Target: bacterial large ribosomal subunit protein uL29

Target sequence: MKTSEIRELTTAEIVEKIDNANEELVRMKMNHAVSPLDNPLRIRHTRRDIARLQTELRKRQLEEK

Starting minibinder sequence: SLSAAERAAIEFLFGVGIGPVSEAEFREGIKDMSREERIESLNFLLRAYEQDIEELKDSDDEDDRENAEDSRSDRELVKKLLAEQ

All structures here are computer models, and all binding effects are predicted from them rather than measured.

## Mutant 1

The binder's F14 rests against target M28, K29 and I43, with a backbone hydrogen bond to R47, while its S71 hydrogen-bonds to target R44. What does F14Q/S71L do?

Result: It is predicted to weaken binding greatly. No reliable complex emerges, plausibly because glutamine gives up aromatic packing and leucine lacks serine's hydroxyl.

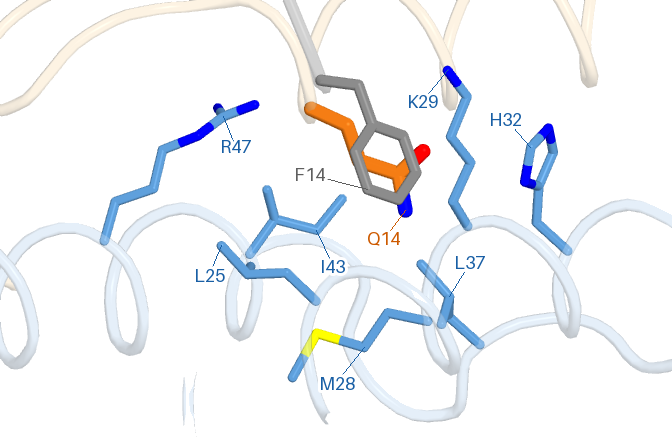
F14Q overlaid on the parent's pose, with the old side chain gray, the new one orange and target residues, including M28, K29 and I43, blue. Here and below, any dashes link polar atoms that lie close in one sampled model; the discussion ignores those that don't recur across predictions.

## Mutant 2

Binder loop residue P20 grazes target R44, and A48 in binder helix 3 sits against target P40. How does P20F/A48W fare?

Result: This is a far poorer predicted binder, with no dependable placement. Tryptophan may crowd target P40, or losing proline may loosen the loop.

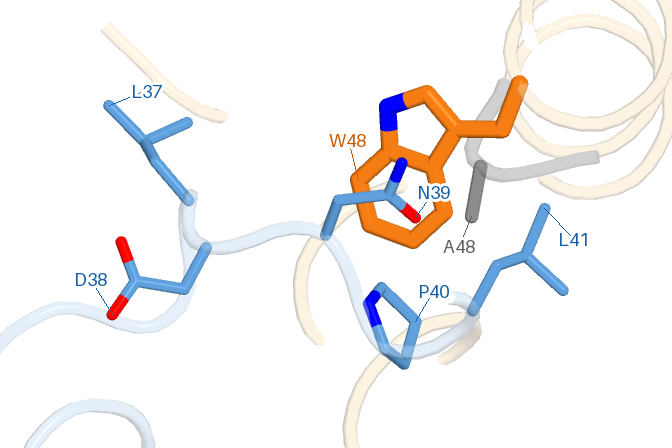
A48W beside target N39, P40 and L41.

## Mutant 3

The binder's L2 touches target P36. Its D52, in helix 3, hydrogen-bonds to target N39 and H45 and contacts L41. What follows from L2E/D52K?

Result: The mutant underperforms badly in silico and has no clear docking position. Lysine's positive charge probably suits this arginine-rich face poorly, though L2E may contribute.

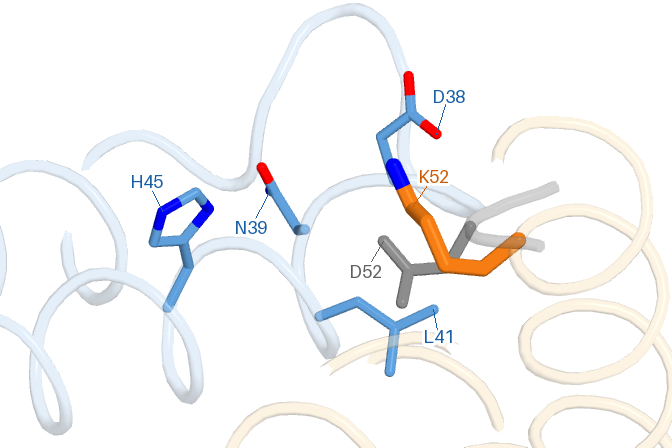
D52K with target N39, L41 and H45.

## Mutant 4

Binder A48 and Y49 lie against target P40 and L41, respectively. What happens with A48K/Y49V?

Result: Predicted binding weakens sharply, and the arrangement of the complex is uncertain. A charged lysine and a shorter valine likely cover this nonpolar patch less well.

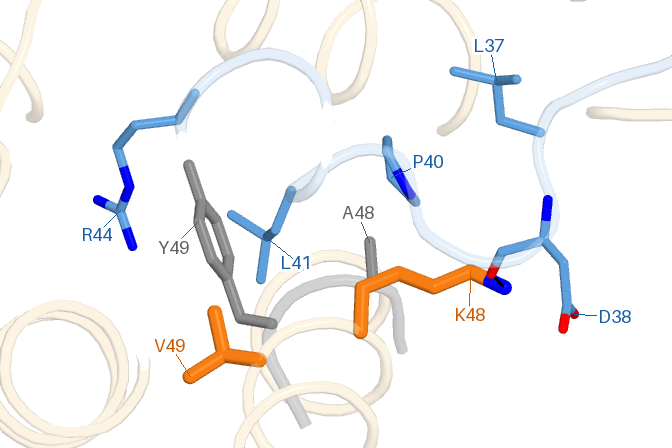
A48K/Y49V near target P40 and L41.

## Mutant 5

I10 in binder helix 1 contacts target H32. N67 in helix 4 meets target H45 and R48, hydrogen-bonding to the latter. How does I10L/N67Y compare?

Result: It is a poorer predicted binder, so the starting design remains the parent sequence. Binder L10 only skims target V34 and P40, while Y67 keeps its packing but shifts the hydrogen bond to target D49. Binder Q51 stops packing against target N39. Looser packing may explain the decline.

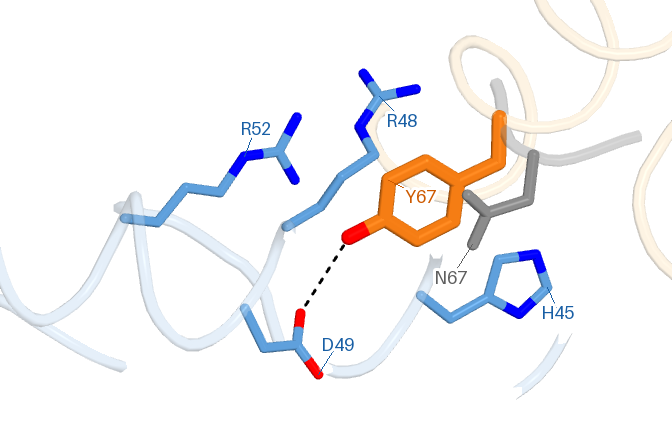
N67Y among target H45, R48 and D49.

## Mutant 6

Binder L2, in the N-terminal loop, touches target P36. Q51 in helix 3 contacts target N39 and hydrogen-bonds to the D38 backbone. What is the effect of L2Q/Q51M?

Result: The pair is predicted to strengthen binding and enters the parent sequence. Binder Q2 just brushes target H32, and M51 lies against target N39 without the former hydrogen bond. These contacts do not explain the gain.

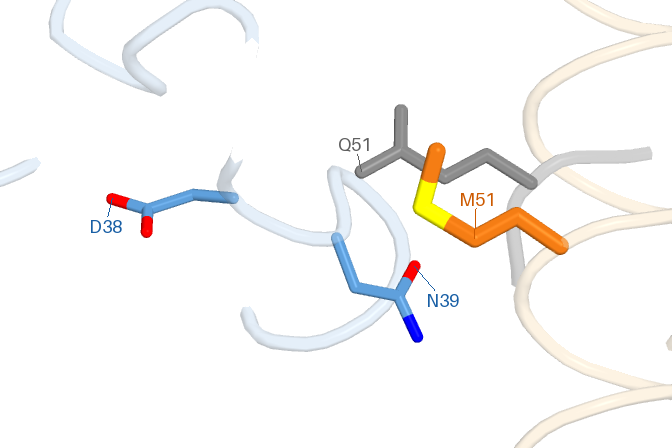
Q51M next to target D38 and N39.

## Mutant 7

In binder helix 4, D63 and E66 both form salt bridges with target R52. D63 also packs against it and hydrogen-bonds to target T3. What comes of D63E/E66D?

Result: This better predicted binder becomes the parent sequence. Binder E63 bridges both target R48 and R52, despite the nearby negative charge of D49, while binder D66 hardly reaches target R48. Elsewhere, binder Q2 and E11 gain hydrogen bonds to target H32, and L56 meets target H45. Glutamate's extra reach at 63 may help, although neither substitution is tested alone.

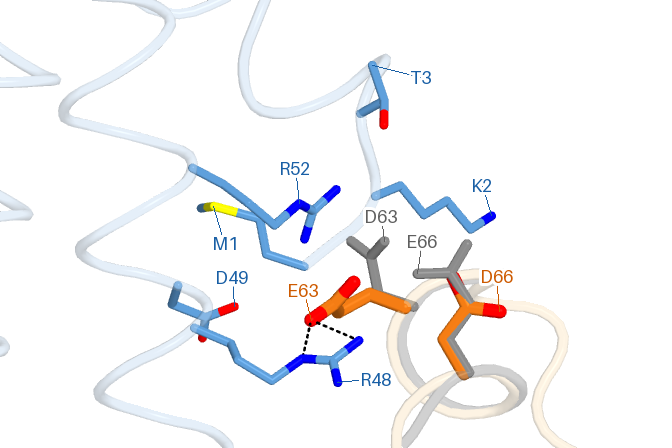
D63E/E66D with target T3, R48, D49 and R52.

## Mutant 8

Binder Q2 now hydrogen-bonds to the backbone of target H32, and S71 in helix 4 to target R44. How does Q2M/S71A perform?

Result: In silico, it underperforms the parent sequence. M2 makes only glancing contact with target H32 and V34, as does A71 with target R44. Losing both hydrogen bonds is the likely cost.

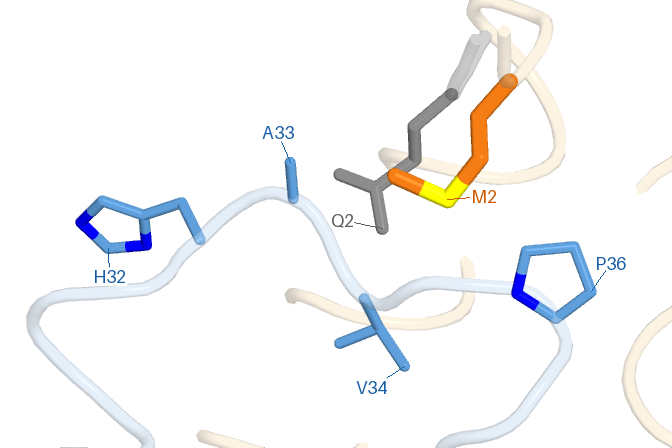
Q2M near target H32 and V34.

## Mutant 9

F14 in binder helix 1 nestles among target M28, K29, H32 and I43, and binder loop residue D60 pairs with target K2. What does F14H/D60G change?

Result: Binding is predicted to weaken. H14 retains target K29, I43 and the backbone bond to R47, but G60 has no lasting partner. Binder I10 and E11 lose target H32, and F44 loses target P40. New contacts, including a salt bridge from binder E55 to target R42, apparently cannot offset the smaller, more polar ring and missing acid.

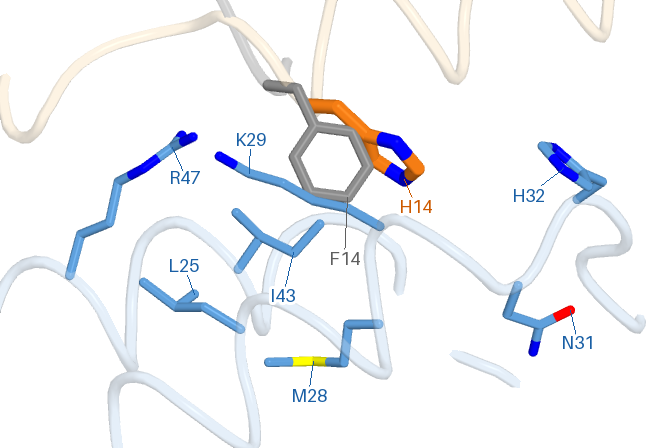
F14H among target M28, K29, H32 and I43.

## Mutant 10

Binder loop residue V21 lightly touches target R44, and L56 in helix 3 leans on target H45. Where does V21L/L56I lead?

Result: It gives a much poorer predicted binder. Neither new residue keeps a consistent contact, binder D61 loses its hydrogen bonds to the target M1 and K2 backbone, and binder E63 loses its bridge to target R48. Altered side-chain branching may shift the neighboring loop.

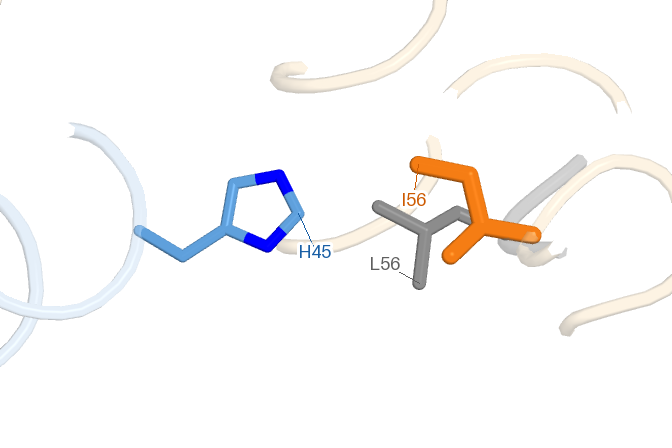
L56I beside target H45.

## Mutant 11

G17 in a binder loop just reaches target R44, while D70 in helix 4 forms a salt bridge with target R48. What is expected of G17Q/D70E?

Result: The mutant falls far short of the parent sequence in silico, with no convincing bound arrangement. The loop may need glycine's flexibility, or the salt bridge aspartate's shorter length.

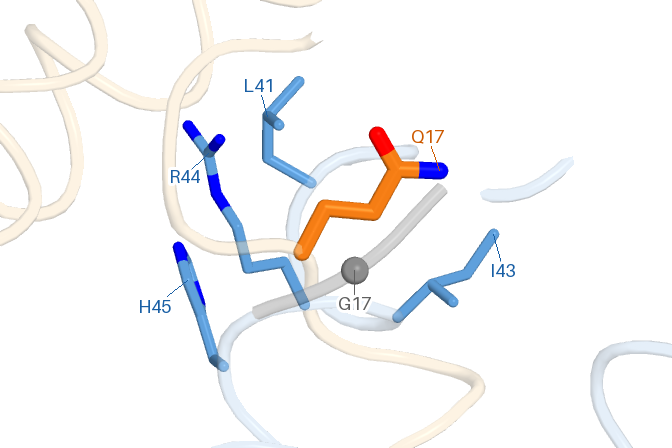
G17Q overlaid on the parent's pose near target I43, R44 and H45.

## Mutant 12

L13 in binder helix 1 covers target P40, and binder D70 pairs with target R48. How does L13K/D70N turn out?

Result: Much weaker binding is predicted, and the binder's position is unresolved. A charge on a nonpolar patch and a neutralized salt bridge could each be responsible.

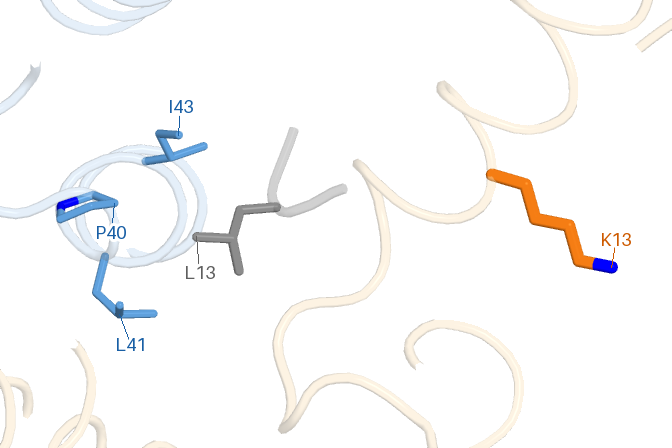
L13K overlaid on the parent's pose beside target P40, L41 and I43.

## Mutant 13

Binder F14 lies among target M28, K29, H32 and I43, and binder S71 hydrogen-bonds to target R44. What about F14D/S71W?

Result: As a predicted binder it is far poorer, and no trustworthy complex appears. Aspartate probably cannot replace the ring's packing, and tryptophan may be too bulky for serine's place.

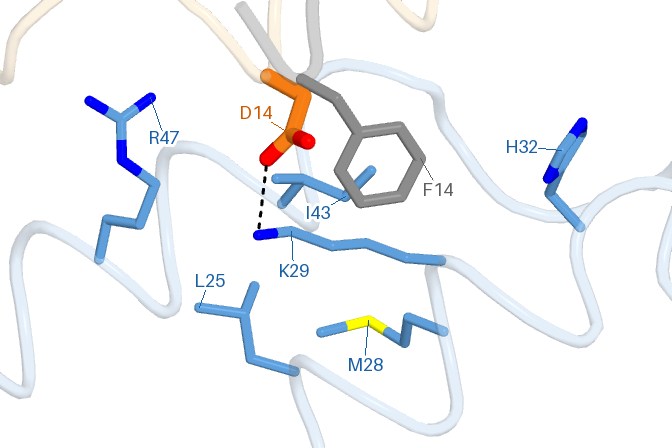
F14D with target M28, K29, H32 and I43.

## Mutant 14

G15, at the end of binder helix 1, grazes target R47, and binder D60 forms a salt bridge with target K2. How does G15W/D60E affect binding?

Result: It is predicted to weaken binding severely, leaving the contacts uncertain. Since D60E preserves the charge, crowding by tryptophan seems the likelier cause, but this is unproven.

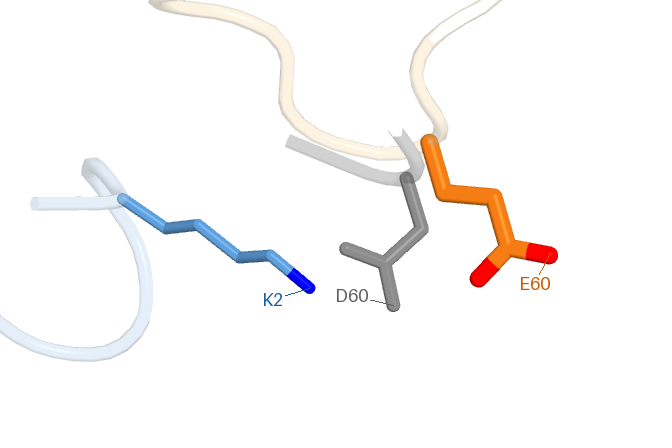
D60E beside target K2.

## Mutant 15

Binder D52 hydrogen-bonds to target N39 and H45, and binder N67 to target R48. What does D52E/N67D bring?

Result: It underperforms by a wide margin in silico. E52 bridges to target R44, while D67 bridges to target R48 and hydrogen-bonds to H45. However, both original hydrogen bonds at 52 vanish, and binder F14, E55 and L56 lose contacts with target H32, N39 and H45, respectively. The added salt bridges seem to cost too much of the surrounding fit.

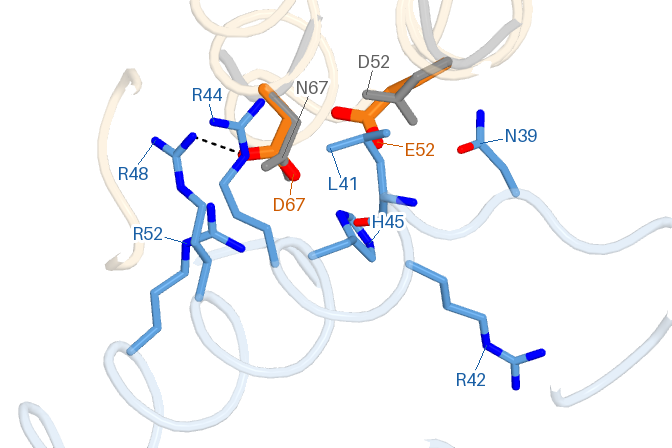
D52E/N67D among target N39, R44, H45 and R48.

## Mutant 16

Binder I10 touches target H32, and E62 in helix 4 hydrogen-bonds to target T3. How does I10L/E62Y do?

Result: The mutant is a poorer predicted binder. L10 contacts target H32 and P40, but Y62 finds no stable partner. Binder Q2 loses its bond to target H32, while F14 and F44 lose target M28 and P40, respectively. These scattered losses probably add up.

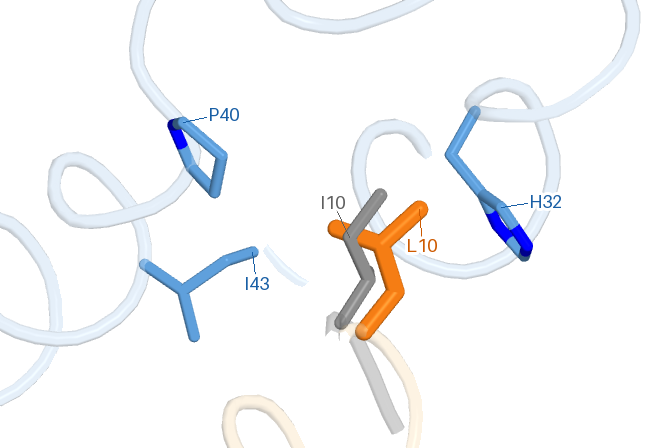
I10L near target H32, P40 and I43.

## Mutant 17

Binder Q2 hydrogen-bonds to the target H32 backbone, and binder L13 rests on target P40. What results from Q2E/L13F?

Result: Predicted binding weakens greatly, with no well-defined docking. Glutamate cannot donate glutamine's hydrogen bond, which may matter, and phenylalanine may overfill leucine's space.

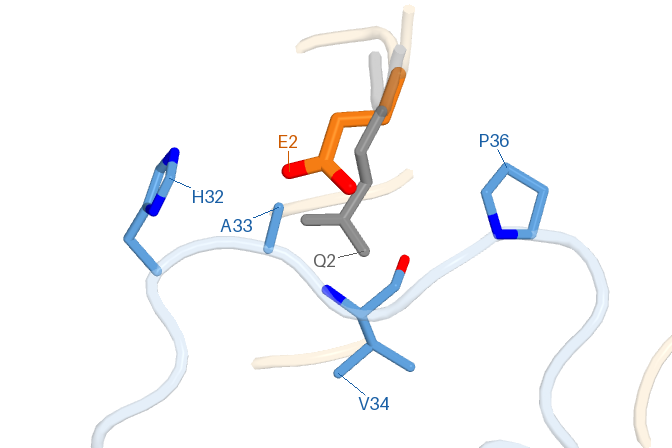
Q2E beside target H32, A33 and V34.

## What the target wants

The best predicted binder is mutant 7, which carries L2Q/Q51M/D63E/E66D and far outperforms the starting design in silico.

Final sequence: SQSAAERAAIEFLFGVGIGPVSEAEFREGIKDMSREERIESLNFLLRAYEMDIEELKDSDDEEDRDNAEDSRSDRELVKKLLAEQ

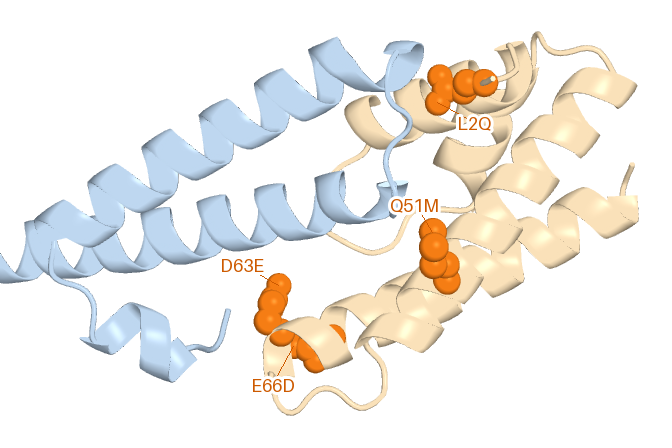
The final complex, with the target pale blue, the binder pale orange and side chains that differ from the start as orange spheres.

Because substitutions come in pairs, preferences at single positions are inferences. The predictions favor closely fitted nonpolar side chains on the binder: F14 against target M28, K29, H32 and I43; I10 against target H32; L13, F44 and a small A48 around target P40; Y49 on target L41; M51 on target N39; and L56 on target H45.

They also favor precisely placed acids, with binder E63, D70 and D74 facing target R44, R48 and R52, and binder D60 facing target K2. Binder Q2, E11, D52, E62, N67 and S71 supply hydrogen bonds, while backbone bonds from binder positions 14, 16, 18 and 19 engage target R44, R47 and R48.

The predictions disfavor mutants that put charge on the nonpolar contacts, enlarge binder G15 or G17, remove the S71 hydroxyl or replace D52. Even conservative swaps and extra salt bridges can accompany weaker predicted binding, so preserving the existing fit appears to matter more than adding charge.